Mutations in a helical minibinder designed against SUS1

The target was the transcription and mRNA export factor SUS1 from Mycosarcoma maydis. The modelled site was an extended, mostly helical surface, with leucines and aromatic residues interspersed among charged ones.

Target sequence: MEEGELSTGAAAGGGDELYNALHQRLVASGEWQRLLILLRRMLDESGWESEFQAYATTKAKQQPVLSVPDLIDVLTPHAQDTLPAHVRAHLLDKLTNFLDRNLEDA

Starting binder, 92 residues: SKEEVEKTVKEIEEELEKFLKKEKKKFEKKLKKLKKKAERGFKEAEEAGSEELYEEAYEEKVQDGSNSVPDFLQKTLLKEVMAEALINRVRK

Co-folded model of the target and the binder:
Amino acid sequence: MEEGELSTGAAAGGGDELYNALHQRLVASGEWQRLLILLRRMLDESGWESEFQAYATTKAKQQPVLSVPDLIDVLTPHAQDTLPAHVRAHLLDKLTNFLDRNLEDA
Amino acid sequence: SKEEVEKTVKEIEEELEKFLKKEKKKFEKKLKKLKKKAERGFKEAEEAGSEELYEEAYEEKVQDGSNSVPDFLQKTLLKEVMAEALINRVRK
């Protein structure tokens, strides 16, 4: 299992390679898509999506000339700051368990 | 060693930031195309003097942006949690 292996021996390439290997392994196993679907559902159930769209619409209307970079800069921290703690914790648990199942000793 | 662990953590954080910058650029390009589409709709409404066409152009712009913005940000949020999980594992 060379593809997506997360071993201490393979980690000689550093943290950037670990991060990219983790992402690639999540994608290849189908877990990436499952986590995105889970995230979307939890955000919808919490009311995050509705609140975010209202916020985004309000900010876009407040700009006298719509600037895409400026809008993104305003919306990104709001999205991060409003992520419900239980959603973050649940995703973190899933990813931690994925790492525990997918680590190999060298 | 603790020094090697913190170097690895810094590298993970830098890779996350690099990814976010790249995705932000892709998203800006997509929204710029949507902005141009909306501007044509606004111009058409202005030429016709039609309030109804202004409302249609505005709603299309909001709808197109609404679909793209949550998707980008949801992937960003997941990438951030992914980095956190990996950092926690490395520091263990």

All structures were computed, and each effect reported here came from a prediction model's assessment of the interface, not from measurement. Each step applied two binder mutations to the baseline, the best design up to that point.

1. Glutamine 74 was changed to tyrosine and asparagine 88 to valine. Gln74 had hydrogen-bonded to target Arg40 and Glu49, while Asn88 grazed target Leu92. With these mutations, the binder was predicted to bind as before, and the baseline stood. Tyr74 lay against target Leu39, Arg40, Leu43 and Trp48, and Val88 had no stable partner. Added packing may have offset the lost hydrogen bonds.

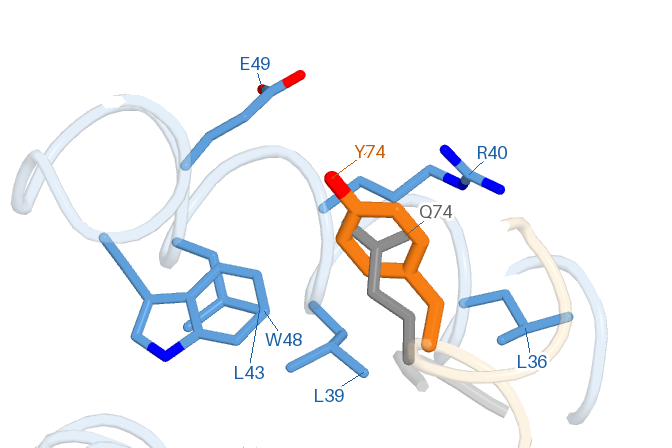
Glutamine 74 to tyrosine, with the old side chain in gray, the new in orange, and target residues including Arg40, Trp48 and Glu49 in blue. These views use one predicted model apiece and draw its polar contacts as dashes; a bond that most other predictions lack is treated as absent in the text.

2. Glutamate 15 was changed to glutamine and leucine 73 to valine. Glu15 had contacted target Asp16, Tyr19 and Asn20, and Leu73 target Phe52, Thr76 and Ala79. The variant showed better predicted binding and became the baseline. Gln15 kept its partners, including a hydrogen bond to target Asn20, while Val73 met target Gln80 and Leu83. Removing a negative charge beside target Asp16 plausibly relieved repulsion, although the valine may also have contributed.

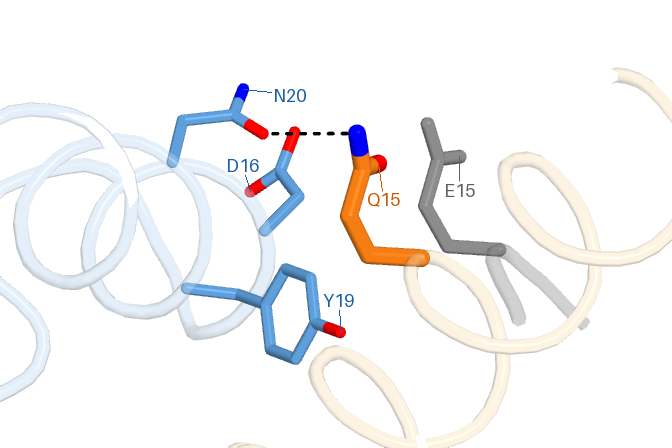
Glutamate 15 to glutamine, with target Asp16, Tyr19 and Asn20.

3. Arginine 89 was changed to tyrosine and valine 90 to threonine. Arg89 had touched target Leu99 and formed a salt bridge with Asp100; Val90 had brushed target Thr8 and Leu18. Of the two designs, the better predicted binder was the baseline, which was kept. Tyr89 rested on target Leu99, Asp100 and Leu103 without the salt bridge, and Thr90 made no lasting contact. Either the bulky ring or the added polarity at position 90 could have been responsible.

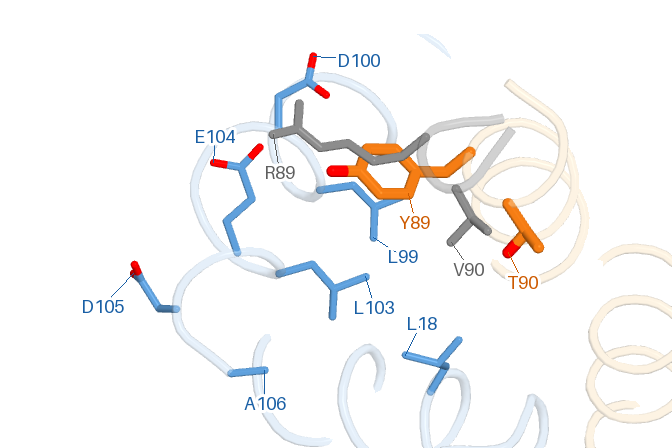
Arginine 89 to tyrosine and valine 90 to threonine, with target Leu18, Leu99, Asp100 and Leu103.

4. Phenylalanine 19 was changed to threonine and valine 90 to glutamine. Phe19 had leaned on target Tyr19, and Val90 had only skimmed the target. With these mutations, the binder was predicted to bind far more loosely, and both were discarded. Thr19 scarcely reached target Tyr19, Gln90 met target Leu18, and binder Val69 left target Phe52. Polar groups may have suited these surroundings poorly, but the contacts did not explain so large a loss.

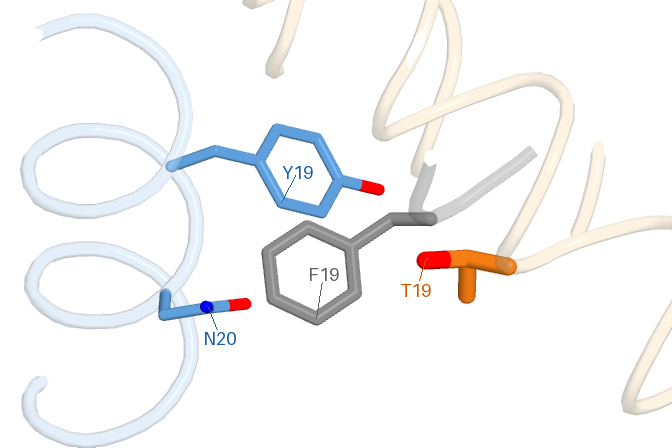
Phenylalanine 19 to threonine, with target Tyr19 and Asn20.

5. Isoleucine 12 was changed to leucine and alanine 83 to isoleucine. Ile12 had touched target Gly15, and Ala83 target Tyr19. The variant showed poorer predicted binding and was dropped. Both new side chains contacted target Tyr19, and the hydrogen bond from binder Gln15 moved from target Asn20 to Asp16. Crowding around the tyrosine was a possible cause.

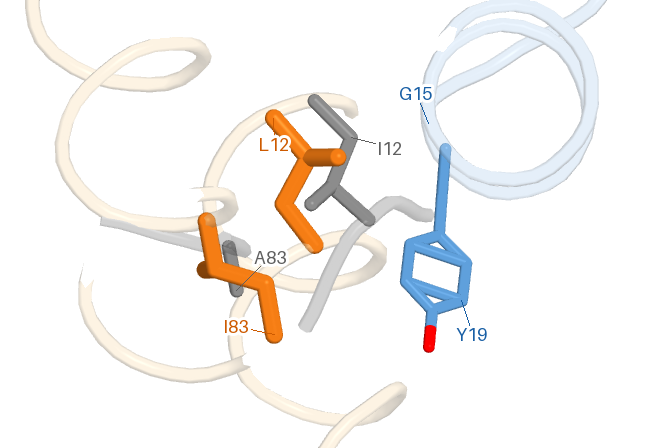
Isoleucine 12 to leucine and alanine 83 to isoleucine, with target Gly15 and Tyr19 and the old binder laid onto the new pose.

6. Leucine 16 was changed to asparagine and proline 70 to serine. Leu16 had hardly reached target Tyr19, while Pro70 sat against target Trp48 and Phe52. Of the two designs, the better predicted binder was the variant, which became the baseline. Asn16 packed against and hydrogen-bonded to target Tyr19; Ser70 kept both aromatic contacts and hydrogen-bonded to target Glu49. The new polar contacts may have helped, as may removing a proline, which interrupts a helix's backbone hydrogen bonding.

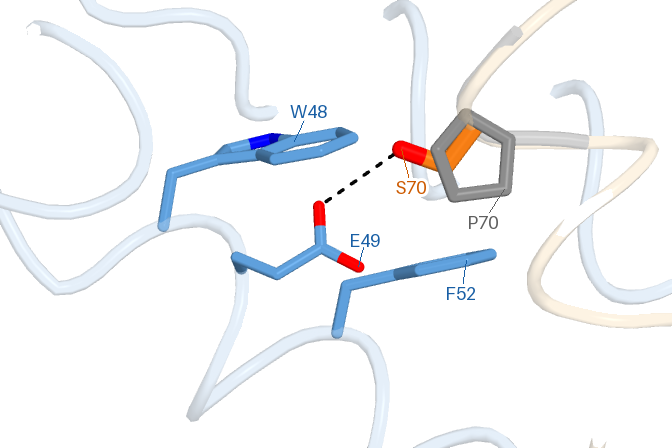
Proline 70 to serine, with target Trp48, Glu49 and Phe52.

7. Isoleucine 12 was changed to leucine and valine 73 to threonine. Ile12 had contacted target Gly15, and Val73 target Ala79, Gln80 and Leu83. So altered, the binder was expected to bind as before, and the baseline remained. Leu12 again reached target Tyr19, while Thr73 retained target Ala79 and Leu83. Both replacements were close in size to the originals, which probably preserved the fit.

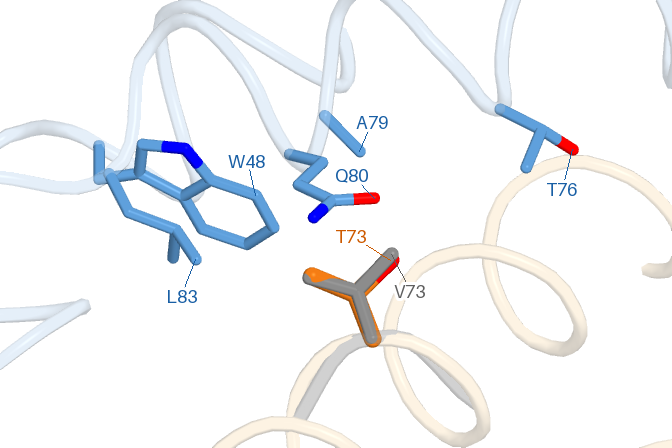
Valine 73 to threonine, with target Ala79, Gln80 and Leu83.

8. Leucine 77 was changed to alanine and arginine 89 to histidine. Leu77 had nestled among target Leu39, Leu83 and Leu91, and Arg89 had paired with target Asp100. The variant showed essentially unchanged predicted binding and was not retained. Ala77 made only marginal contact, while His89 touched target Thr8, Leu99 and Leu103. Binder Lys92 took over the salt bridge to target Asp100, perhaps compensating for the arginine.

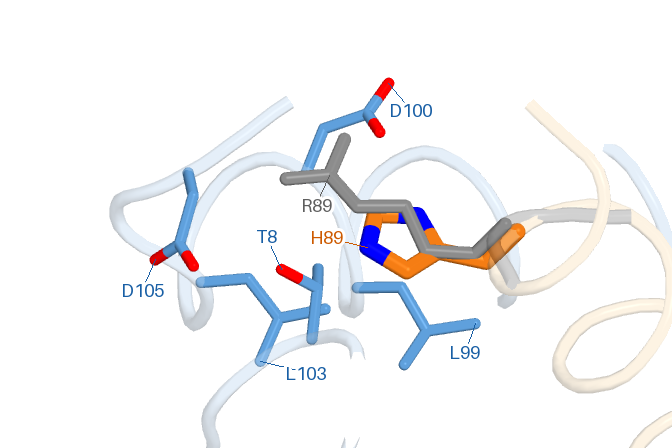
Arginine 89 to histidine, with target Thr8, Leu99, Asp100 and Leu103.

9. Leucine 77 was changed to phenylalanine and alanine 85 to threonine. Leu77 had occupied the same leucine patch, and Ala85 had touched target Leu95. Neither design was the clearly better predicted binder, so the baseline stayed. Phe77 additionally reached target Arg88, and Thr85 target Thr96. Both positions apparently had room for more bulk without profiting from it.

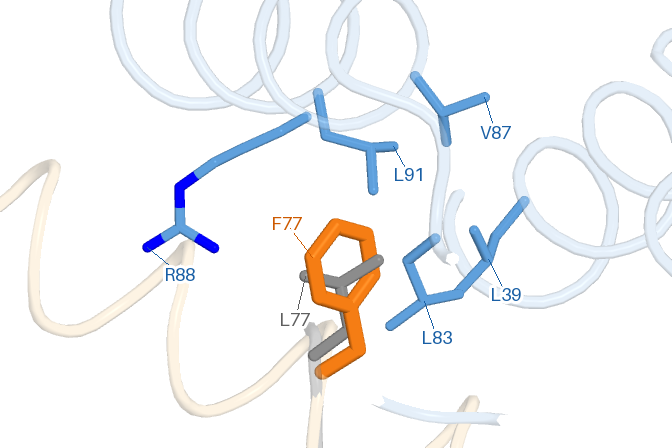
Leucine 77 to phenylalanine, with target Leu39, Leu83, Arg88 and Leu91.

10. Leucine 31 was changed to alanine and serine 66 to isoleucine. Leu31 had rested on target Ile72; Ser66 had touched target Phe52 and hydrogen-bonded to Gln53. With these mutations, the binder was predicted to bind slightly more tightly, and both were carried forward. Ala31 largely withdrew, while Ile66 covered target Phe52, Gln53 and Ala56. This nonpolar packing may have outweighed the lost hydrogen bonds, including that between binder Ser70 and target Glu49, though neither mutation was tested alone.

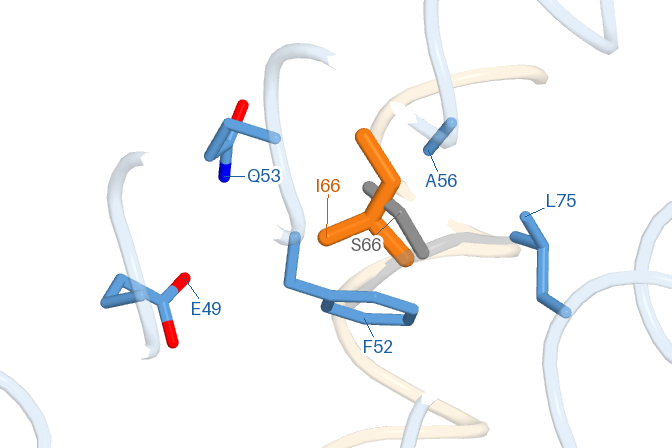
Serine 66 to isoleucine, with target Phe52, Gln53 and Ala56.

11. Lysine 79 was changed to leucine and arginine 89 to histidine. Lys79 had lain against target Trp32, and Arg89 had engaged target Asp100 and Leu103. The variant showed about the same computed binding, leaving the baseline in place. Leu79 kept the tryptophan contact, presumably standing in for the lysine's hydrocarbon stem. His89 exchanged the salt bridge for a hydrogen bond to target Asp105.

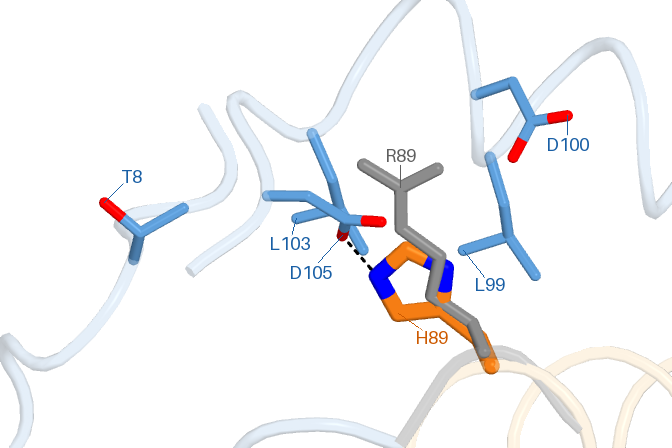
Arginine 89 to histidine, with target Asp100, Leu103 and Asp105.

12. Asparagine 16 was changed to valine and methionine 82 to phenylalanine. Asn16 had hydrogen-bonded to target Tyr19, and Met82 had sat among target Tyr19, Leu22, His23, Leu26 and Trp32. Neither design emerged as the better predicted binder, and the baseline was kept. Val16 still touched the tyrosine, and Phe82 added target Leu95 to the methionine's partners. Either the hydrogen bond mattered little or the ring made up for its loss.

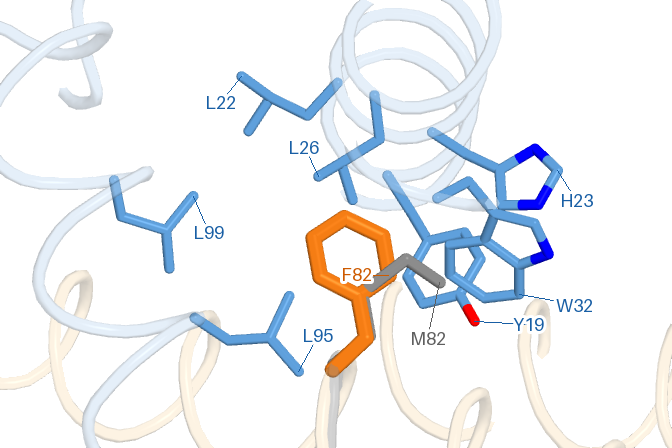
Methionine 82 to phenylalanine, with target Tyr19, Leu22, His23, Leu26, Trp32 and Leu95.

13. Lysine 61 was changed to threonine and arginine 89 to histidine. Lys61 had grazed target Leu66 and Val68, while Arg89 bridged to target Asp100 and touched Leu103. With this pair, the binder was predicted to bind slightly more tightly and became the baseline. Thr61 settled against target Leu66, His89 kept target Leu103 but not the bridge, and binder Lys35 gained target Val68. Because His89 had appeared in two neutral variants, the compact, uncharged threonine seemed the likelier contributor, but its effect was not isolated.

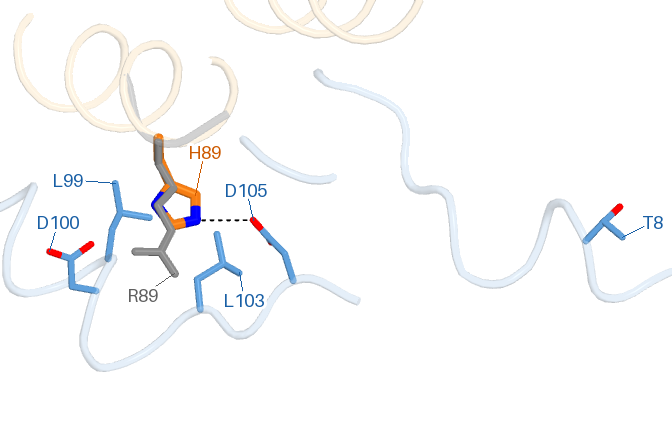
Arginine 89 to histidine, with target Leu99, Asp100 and Leu103.

14. Phenylalanine 19 was changed to alanine and histidine 89 to arginine. Phe19 had contacted target Tyr19 and His23, and His89 target Leu103. The variant showed no clear change in predicted binding and was set aside. Ala19 still touched target Tyr19, and Arg89 regained target Asp100 as binder Lys92 lost it. The ring appeared dispensable, and one salt bridge seemed simply to replace another.

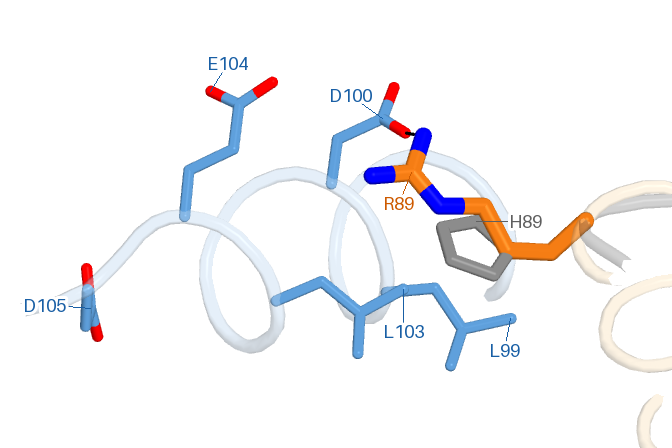
Histidine 89 to arginine, with target Leu99, Asp100 and Leu103.

15. Leucine 77 was changed to alanine and histidine 89 to isoleucine. Leu77 had met target Leu39, Leu83, Arg88 and Leu91, and His89 target Leu103. Between baseline and variant, the prediction favored neither, so the baseline held. Ala77 only brushed target Leu83, Ile89 moved to target Leu99, and binder Glu84 and Lys92 lost their salt bridges. The contacts did not explain why these losses cost so little.

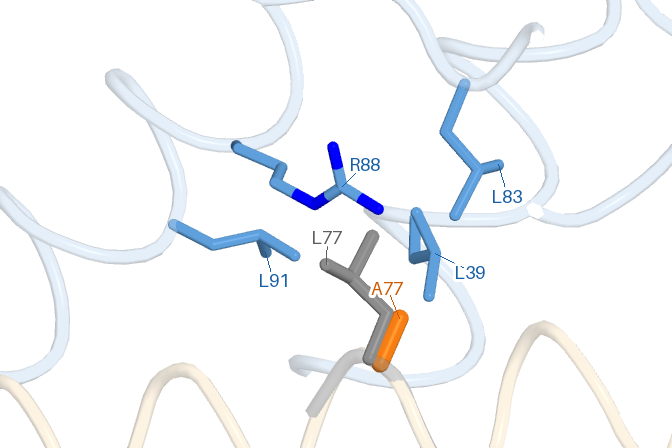
Leucine 77 to alanine, with target Leu39, Leu83, Arg88 and Leu91.

16. Asparagine 16 was changed to valine and phenylalanine 19 to alanine. Both had contacted target Tyr19, the asparagine with a hydrogen bond. Thus mutated, the binder was predicted to bind much as before, and neither change was kept. Val16 stayed against the tyrosine, which Ala19 scarcely reached. New hydrogen bonds from binder Lys79 to target Tyr19 and His23 may have compensated. Tolerance of alanine again suggested that losing the ring did not by itself account for step 4.

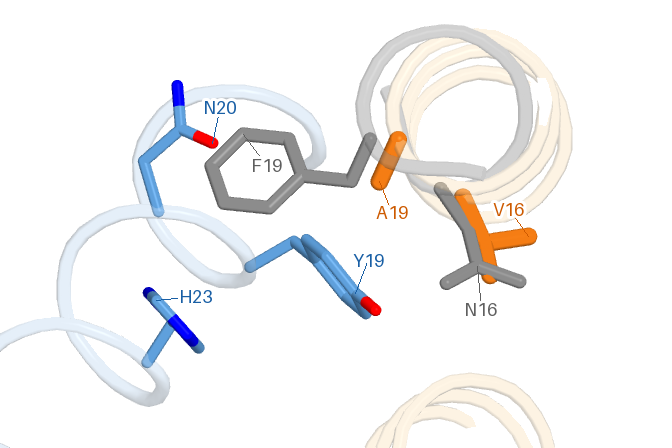
Phenylalanine 19 to alanine and asparagine 16 to valine, with target Tyr19, Asn20 and His23.

17. Isoleucine 12 was changed to asparagine and leucine 78 to tyrosine. Ile12 had touched target Gly15, and Leu78 had fitted among target Trp32, Leu35, Leu36 and Leu91. The variant showed poorer predicted binding and was rejected. Tyr78 left those leucines for target Tyr19, Leu26 and Leu95, keeping Trp32 and hydrogen-bonding to His23. Asn12 hardly reached target Gly15, to which binder Glu11 lost its hydrogen bond. The larger, more polar tyrosine probably fitted the leucine pocket poorly, although loosening near position 12 could also have contributed.

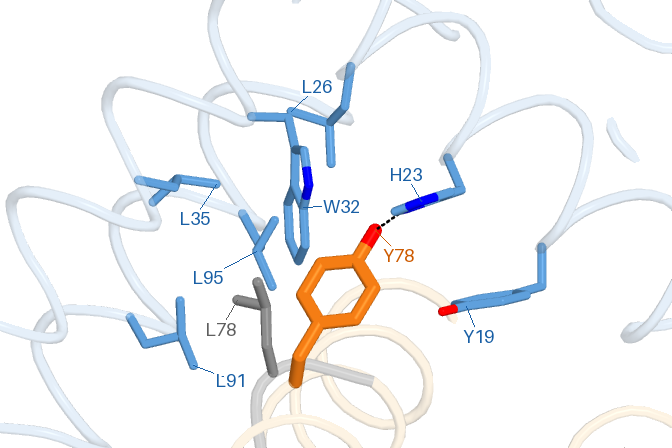
Leucine 78 to tyrosine, with target Tyr19, His23, Trp32, Leu35 and Leu91.

The best design was that of step 13, which had a confidently modelled interface and was predicted to bind far better than the start. It carried the new residues Gln15, Asn16, Ala31, Thr61, Ile66, Ser70, Val73 and His89.

Final binder: SKEEVEKTVKEIEEQNEKFLKKEKKKFEKKAKKLKKKAERGFKEAEEAGSEELYEEAYEETVQDGINSVSDFVQKTLLKEVMAEALINHVRK

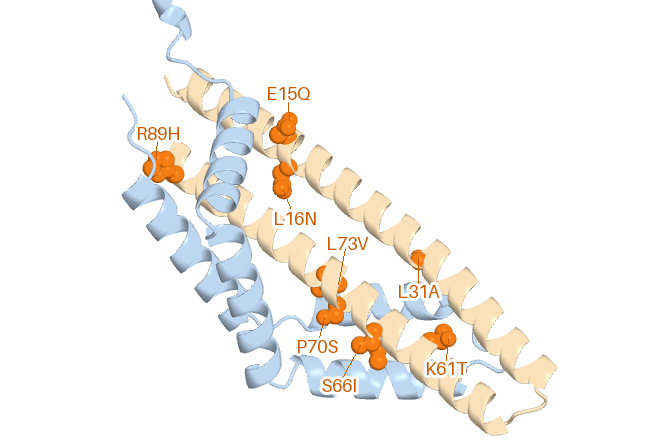
The final complex, with the target in pale blue, the binder in pale orange and side chains that differ from the start as orange spheres.

Overall, the predictions favored a nonpolar face on the binder's second helix. Binder Leu78, Val81, Met82, Ala85 and Leu86 covered the leucine-rich surface around target Tyr19, Trp32 and Leu95, while binder Ile66, Val69 and Val73 extended the interface across target Phe52, Leu75 and Leu83. The favored designs also had a neutral amide at binder position 15 beside target Asp16, serine rather than proline at 70, and, by a slight margin, a compact uncharged residue at 61. Binder position 16 accepted asparagine or valine, 77 alanine, leucine or phenylalanine, 82 methionine or phenylalanine, and 89 arginine, histidine or isoleucine. The predictions disfavored variants with tyrosine at 78 or 89, isoleucine at 83, asparagine at 12, threonine at 19 or a polar residue at 90. Because mutations came in pairs, each single-position preference remained an inference.